Researcher: The target is the putative bacterial septation protein SpoVG: MEITEVSITPLEESRLKAYVNITFDEVFVIHGLRVIQGNHGMFVSMPARRLPDGSYKDIAHPITNAFRLKIQQVVLDAYKEIISENTLEKTEDQKQENVAVQ

The starting binder is a nanobody: QVQLVESGGGSVQAGGSLRLSCAASGYIDGDYSFAWFRQAPGKGDERVAVISRRDGKANYADSVKGRFTISQDNAKNTVYLQMNSLKPEDTALYYCASRRRRGEYTVRINWGQGTQVTVSS

Here is the predicted structure of the unmutated complex.
């Protein structure tokens, strides 16, 4: 089972950095993953629902630690790539806008 | 569709070197990045190296930094992994991935099937 597409919706928040969707084998999508800034670095949380006692239960999750780590590596790499590209495009747009005003 | 075929794996003594290749075919245009991953027996996957096609910047896992070098030949649509000072811990199935930005927020990923590297002490 292979991750074939990652959709990243960045947020400007201190802890919740993005919403994430993952497509597997080009045929199945899971919504509601998140990139979270933790105390020891960023990690990926699974879609979850809140229980009445205030705890959370995953709606979907990998059943092996190996696949959980693969999801995390792939998603965090995609997040960093998208954030880097958006920063470059924003800087170039602001540079062109500043020249035109002059 | 992008297709990825790895080659260059094999057996080598500790301290030796190998060079892996990942040949990409199909429609290859625009802002691709390429990555090398490895899967050792009984372990999860590790992203070893990434190279951006746009600016040629490379990043490495701490476990291989200073020993491995990722590079690309855009004319041949091929990505390389030069592996020096090999250790038995480097024994794994090595496979490449291509990633293409699709719109503003989406990354499309294609995976190769891999080439085996075995390092004996």
């Amino acid at each position: 089972m292979e991750i074939t597409e990652v959709s990243i919706t960045p947020l400007e928040e201190s802890r919740l950095k993005a919403y994430v969707n993952i497509t597997f084998d080009e045929v199945f999508v899971i919504h509601g993953l998140r990139v979270i800034q933790g105390n020891h670095g960023m990690f990926v949380s699974m879609p979850a629902r809140r229980l009445p006692d205030g705890s959370y239960k995953d709606i979907a999750h990998p059943i092996t630690n190996a696949f959980r780590l693969k999801i995390q590596q792939v998603v965090l790499d995609a997040y960093k790539e998208i954030i880097s590209e958006n920063t470059l495009e924003k800087t170039e747009d602001q540079k062109q806008e500043n020249v035109a005003v002059q | 569709q992008v297709q990825l075929v790895e080659s260059g794996g094999g057996s080598v003594q500790a301290g030796g070197s190998l060079r892996l290749s990942c040949a990409a075919s199909g429609y290859i245009d625009g802002d691709y990045s390429f990555a090398w991953f490895r899967q050792a027996p009984g372990k999860g996957d590790e992203r070893v190296a990434v190279i951006s096609r746009r600016d040629g910047k490379a990043n490495y896992a701490d476990s291989v930094k200073g020993r491995f070098t990722i590079s690309q030949d855009n004319a041949k649509n091929t990505v390389y992994l030069q592996m020096n000072s090999l250790k038995p811990e480097d024994t794994a199935l090595y496979y490449c991935a291509s990633r293409r930005r699709r719109g503003e927020y989406t990354v499309r990923i294609n995976w190769g099937q891999g080439t085996q590297v075995t390092v004996s002490s």

Numbering runs sequentially along each chain, with no antibody scheme. How does the nanobody sit?

Modeller: All the structures and binding changes here are computational predictions, not observations. CDR3 runs alongside a target strand, with Y105, V107 and I109 making backbone hydrogen bonds to the target's I8, V6 and T4. Next to that strand is a target helix, where V107 rests on A78 and I82, and framework W111 on K70 and V74. The helix is acidic, and the binder's R47, R54 and R99 form salt bridges with it.

Researcher: Take the binder replacements R102Y and Y105V. R102 has no steady contact, while Y105 pairs with the target's I8 and lies against P10. What happens?

Modeller: Predicted binding is reduced. Y102 finds no partner, and V105 keeps the backbone bond but leans on I8 instead of P10. Binder S33 and R101 also lose polar contacts with the target, so the cost may lie beyond the replaced positions.

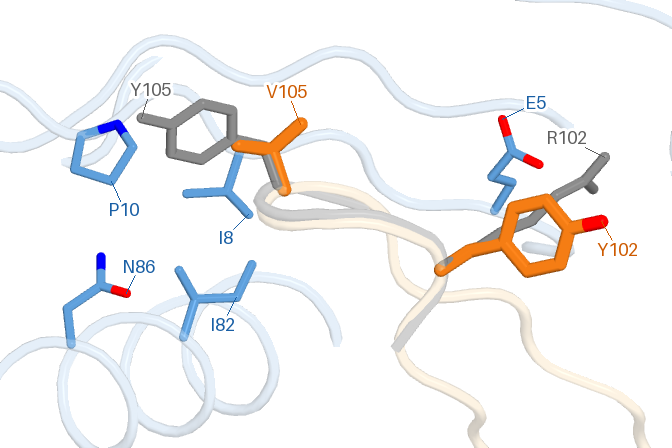
Y105V and R102Y near target I8, P10 and I82, with old side chains gray, new ones orange and target residues blue. In every panel, a dashed line is a polar contact in that particular model; the discussion ignores those that don't recur across predictions.

Researcher: The starting design remains our baseline, the best so far. What about R99L with R108Y? R99 forms salt bridges with the target's D77 and E81, and R108 with its E26.

Modeller: Predicted binding is greatly reduced, and no reliable pose emerges. Removing both positive charges probably weakens attraction to this acidic surface, though their effects can't be separated.

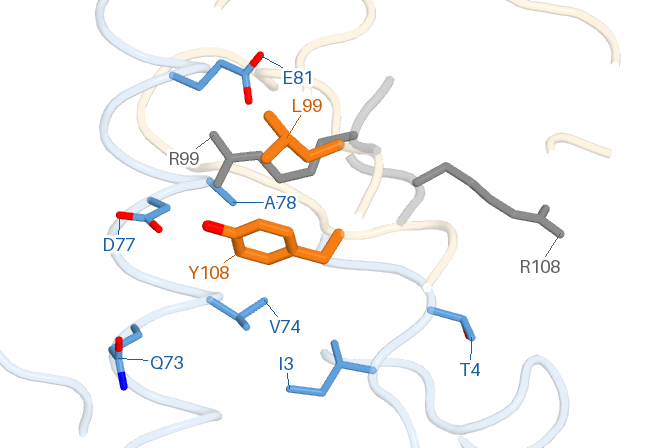
R108Y and R99L, laid onto the earlier pose, with target T4, D77 and E81.

Researcher: How about S33D, R54V and R101Q? S33 in CDR1 hydrogen-bonds to the target's E81, R54 in CDR2 pairs with E85, and R101 reaches E85, N86 and E89.

Modeller: This mutant's predicted binding is reduced. D33 puts a negative charge beside the target's E81, V54 loses contact, and Q101 only grazes the helix. All three make the binder more negative, which likely suits these glutamates poorly.

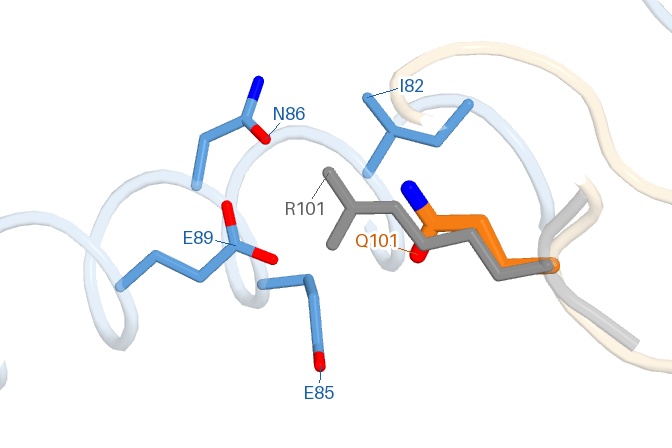
R101Q beside target I82, E85, N86 and E89.

Researcher: And R54W, T106I and R108E? The arginines pair with the target's E85 and E26, and T106 rests on its E5.

Modeller: Predicted binding is sharply reduced, with no dependable placement of the binder. Reversing the charge that faced the target's E26 is a plausible cause, but it isn't tested alone.

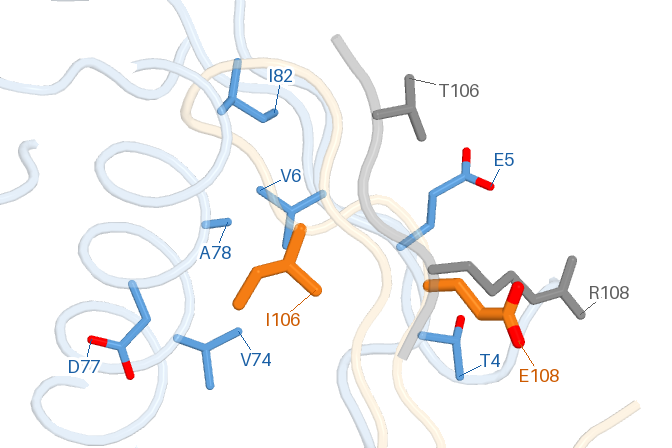
T106I and R108E, laid onto the earlier pose, with target T4, E5 and V6.

Researcher: What do R102S and V107E do? R102 is free of lasting contacts, while V107 pairs with the target's V6 and nestles against A78 and I82.

Modeller: They leave predicted binding greatly reduced and the pose uncertain. Glutamate would bring a charge into the nonpolar space between strand and helix, which is probably costly.

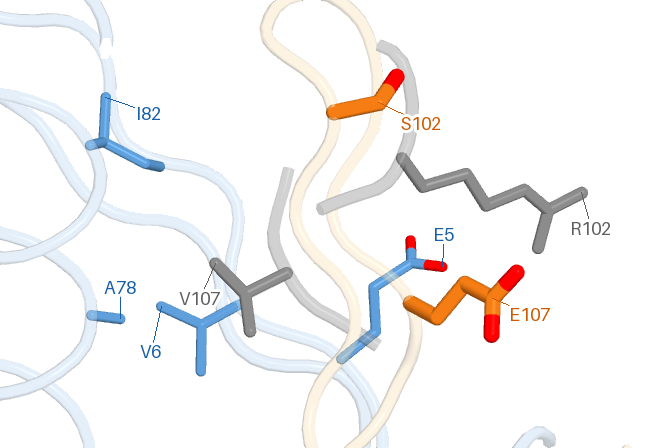
V107E and R102S, laid onto the earlier pose, with target V6, A78 and I82.

Researcher: Consider T106F with I109V. T106 touches the target's E5, and I109 both pairs with and rests on its T4.

Modeller: Predicted binding is reduced, and the nanobody sits differently. F106 now makes backbone bonds to the target's T4 and V6, while V109 moves to P10 and I82. Backbone pairing can be satisfied in several ways, so these side chains may help select the alignment.

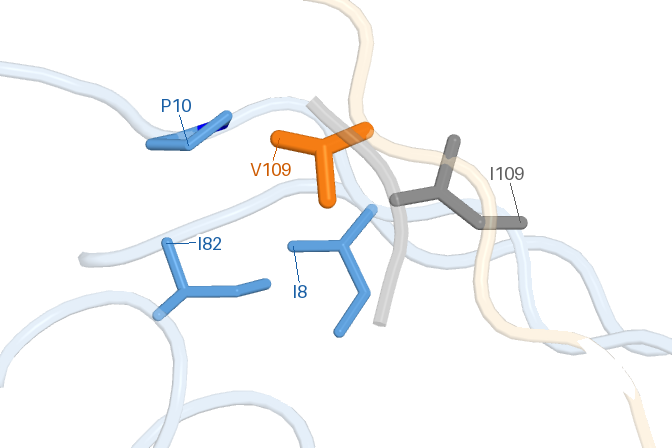
I109V with target I8, P10 and I82, the old binder laid onto the new pose.

Researcher: What about E104N and Y105S? E104 brushes the target's I82 and N86, and Y105 has its backbone bond to I8 and its ring on P10.

Modeller: Predicted binding is essentially unchanged, so the baseline stays. S105 keeps the backbone bond, N104 hydrogen-bonds to the target's N86, and binder R101 gains a salt bridge to E85. The ring seems dispensable here, although those gains may mask its loss.

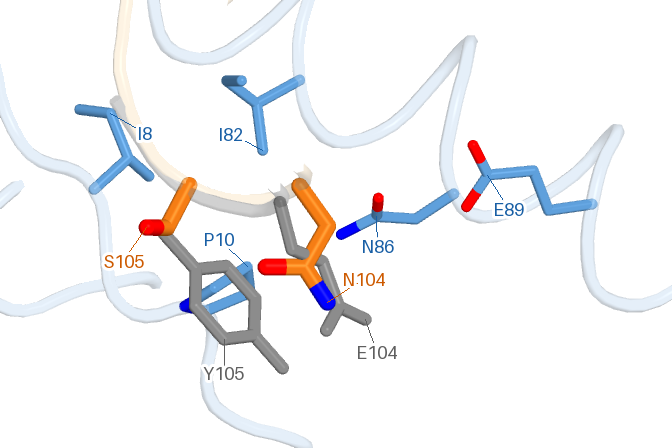
Y105S and E104N near target I8, P10 and N86.

Researcher: And R54H with I109E? R54 has its salt bridge to the target's E85, and I109 lies along its T4.

Modeller: Here predicted binding is much reduced, and no trustworthy pose is found. Besides the loss of arginine, a carboxylate would sit near the target's nonpolar V6 and V74, probably a poor fit.

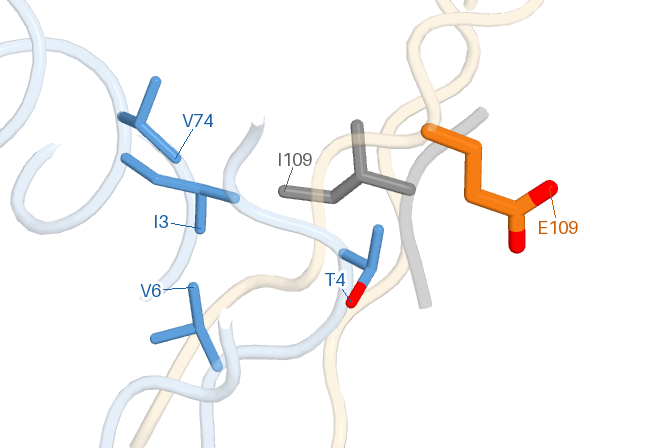
I109E, laid onto the earlier pose, with target I3, T4, V6 and V74.

Researcher: How does R99F with V107F fare? R99 pairs with the target's D77 and E81, and V107 sits against V6, A78 and I82.

Modeller: Predicted binding is improved, making this the new baseline. F99 rests on the target's V74, while F107 keeps valine's contacts and reaches E81. Binder S52 also gains a hydrogen bond to that glutamate. Added nonpolar contact may outweigh the lost salt bridges, though neither ring can take the credit alone.

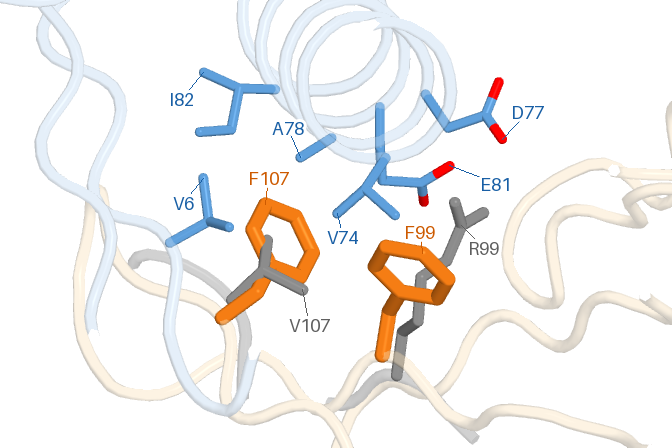
V107F and R99F among target V74, D77, A78, E81 and I82.

Researcher: From there, what about R53Y and E104N? R53 in CDR2 has no stable partner, and E104 skims the target's I82.

Modeller: Predicted binding is about the same, and neither is kept. Y53 lies against the target's E81, while N104 still only skims I82. The added contact apparently contributes little.

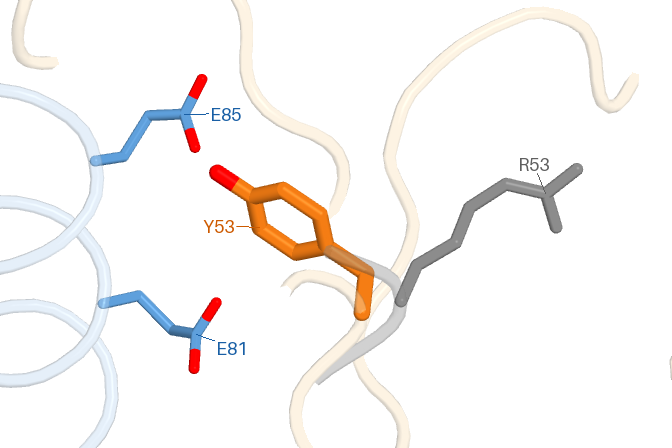
R53Y beside target E81 and E85.

Researcher: Suppose E104N comes with F99Y instead. F99 rests on the target's V74, and E104 has that light touch on I82.

Modeller: This improves predicted binding, and both replacements enter the baseline. Y99 keeps the target's V74 contact and adds packing and a hydrogen bond with D77. Tyrosine's ring and hydroxyl suit such a mixed surface. It is the likelier contributor, since N104 remains marginal and earlier mutants carrying it showed no net gain.

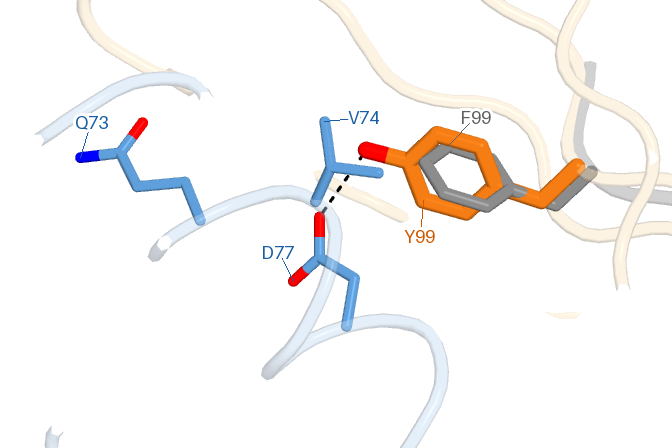
F99Y beside target Q73, V74 and D77.

Researcher: What of V50L and R54G in CDR2? V50 touches the target's D77, and R54 now engages its E81, S84 and E85.

Modeller: Predicted binding is effectively unchanged, so the baseline holds. L50 still touches the target's D77, and G54 contacts nothing steadily. Binder R53 picks up a salt bridge to E85, perhaps standing in for its neighbour.

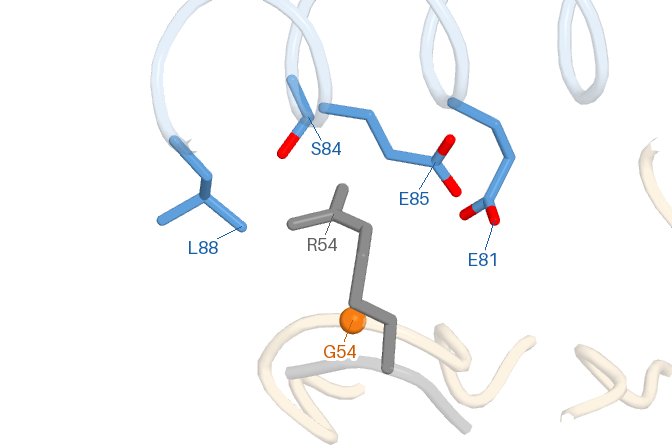
R54G with target E81, S84, E85 and L88.

Researcher: And Y99G with N104S? Y99 covers the target's V74 and hydrogen-bonds to D77, while N104 grazes I82.

Modeller: Predicted binding is reduced. G99 has no side chain to reach the helix, and binder V50 and R54 lose contacts too. S104 behaves much like asparagine, so the missing tyrosine is the probable cause.

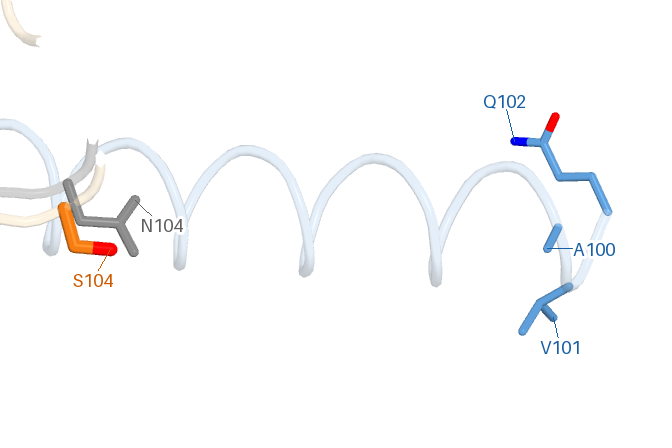
N104S with target A100, V101 and Q102.

Researcher: What happens with R53Y, G103N and F107V? R53 and G103 make no steady contact, and F107 pairs with the target's V6 and presses on A78, E81 and I82.

Modeller: Predicted binding is improved, and all three are carried forward. Y53 has no lasting partner, N103 brushes the target's I82, and V107 keeps everything except E81. Binder R101 gains contact with I82, and I109 with E5. Valine may let the loop settle better, but the contacts don't single out a cause.

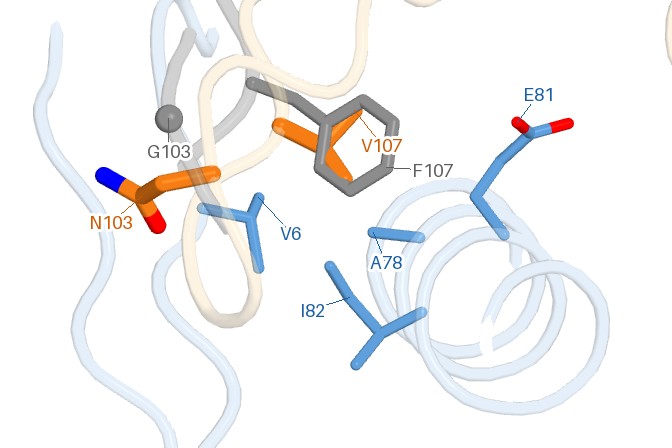
F107V and G103N near target V6, A78, E81 and I82.

Researcher: How about Y99R with N104F? Y99 rests on and hydrogen-bonds to the target's D77, and N104 lightly touches I8 and I82.

Modeller: The reduction in predicted binding is large. R99 forms a salt bridge with the target's E81, and F104 engages N86. However, binder F37 loses its contact with V74, and V107 loses A78. The new interactions may come at the expense of central nonpolar packing.

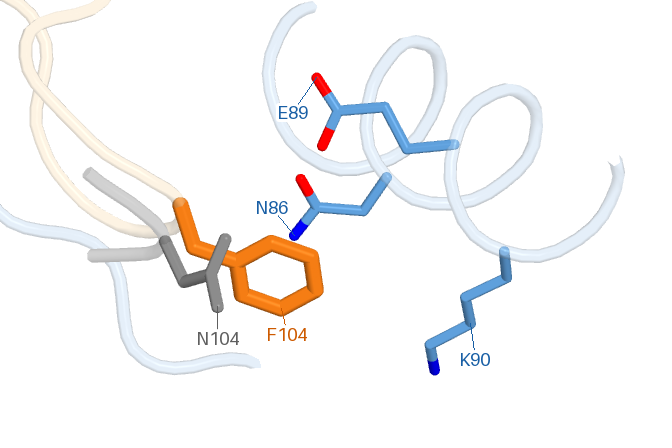
N104F beside target N86, E89 and K90.

Researcher: And R101K with N104T? R101 lies on the target's I82 and E85, with a salt bridge to the latter, and N104 skims I8 and I82.

Modeller: Predicted binding is about unchanged, and the baseline stands. K101 keeps the packing without the salt bridge, and T104 remains peripheral. That salt bridge seems to matter little here.

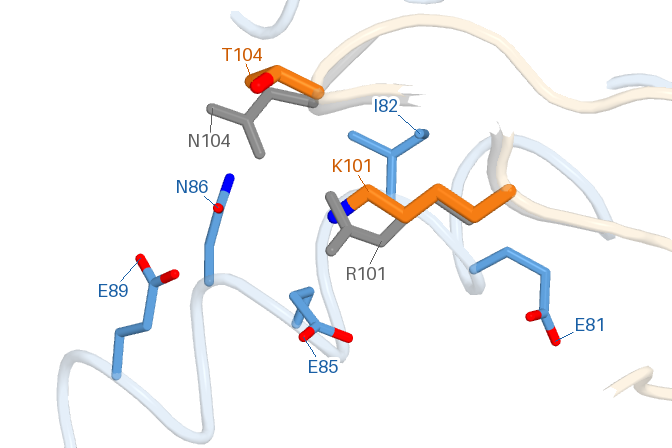
R101K and N104T near target I82, E85 and N86.

Researcher: What about S52A, R101K and V107Y? S52 grazes the target's E81, R101 holds I82 and E85, and V107 contacts V6, A78 and I82.

Modeller: Predicted binding is strongly reduced. A52 still grazes the target's E81, K101 keeps E85 but loses I82, and Y107 extends to E81. Binder R108 and I109 lose packing along the strand. Since R101K was tolerated before, I suspect the tyrosine.

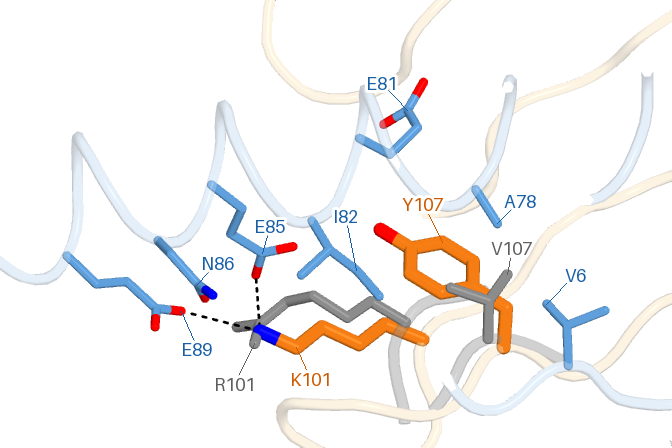
V107Y and R101K with target V6, A78, E81, I82 and E85.

Researcher: Suppose V107Y comes with I109M. V107 sits as before, and I109 pairs with the target's T4 while also touching E5, V6 and V74.

Modeller: Again predicted binding is greatly reduced. Y107 reaches the target's E81, and M109 gains I3 but gives up E5 and V6. Both V107Y mutants lose binder R101 or K101 packing on I82, and R108 packing on T4. Phenylalanine was accommodated earlier, so the extra hydroxyl may be the difficulty, though V107Y never appears alone.

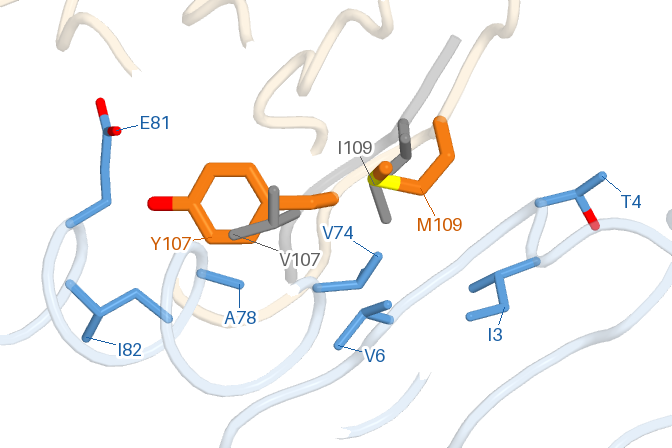
V107Y and I109M among target T4, V6, V74, A78 and I82.

Researcher: And S33R with I109N? S33 hydrogen-bonds to the target's E81, and I109 spans the strand and V74.

Modeller: Predicted binding is much reduced, with no convincing pose. Asparagine would put a polar amide against the target's valines, and arginine may be too bulky for serine's place. Either could be responsible.

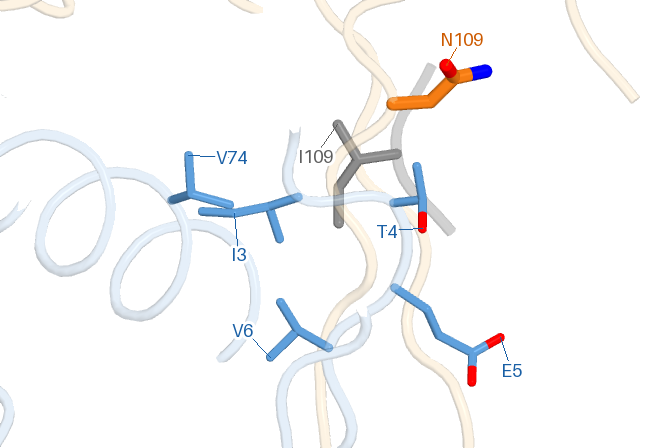
I109N, laid onto the earlier pose, with target T4, E5, V6 and V74.

Researcher: Which design comes out best overall?

Modeller: The one carrying R53Y, R99Y, G103N and E104N, with position 107 back to valine. Its predicted binding is greatly improved over the start, and its modelled interface is confident.

Its sequence is: QVQLVESGGGSVQAGGSLRLSCAASGYIDGDYSFAWFRQAPGKGDERVAVISYRDGKANYADSVKGRFTISQDNAKNTVYLQMNSLKPEDTALYYCASYRRRNNYTVRINWGQGTQVTVSS

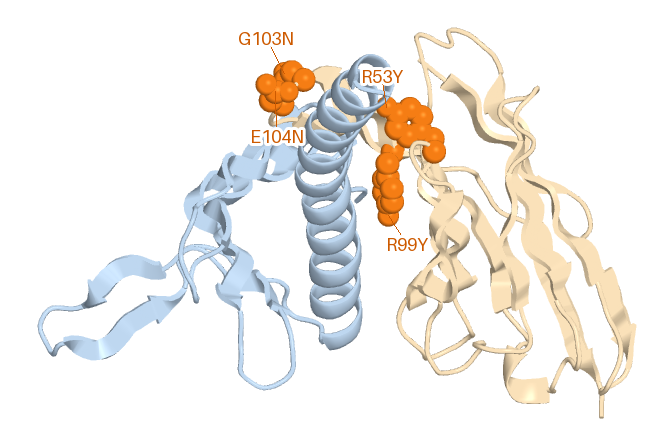
The final complex, target pale blue and binder pale orange, with side chains that differ from the start as orange spheres.

Researcher: So what does this target want from a binder?

Modeller: The predictions favor a CDR3 whose positions 105, 107 and 109 pair with the backbone of the target's I8, V6 and T4. Position 107 suits a nonpolar side chain against the target's A78 and I82: valine, with phenylalanine also accommodated. Position 109 suits isoleucine, and every mutant replacing it fared worse. At 99 they favor tyrosine, which both packs on and hydrogen-bonds to the target's D77.

Around this core, binder F37 and W111 cover the target's V74 and D45 pairs with K70, while R47, R101 and R108 meet its acidic D77, E85 and E26. The framework contacts are untested by replacement. Binder positions 54, 104 and 105 can accept smaller side chains in some combinations, and 101 accepts lysine.

Since every mutant combines replacements, the warnings are inferences. The predictions argue against charged or polar side chains at 107 and 109, including tyrosine at 107, against removing the ring at 99, and against acids facing the target's glutamates.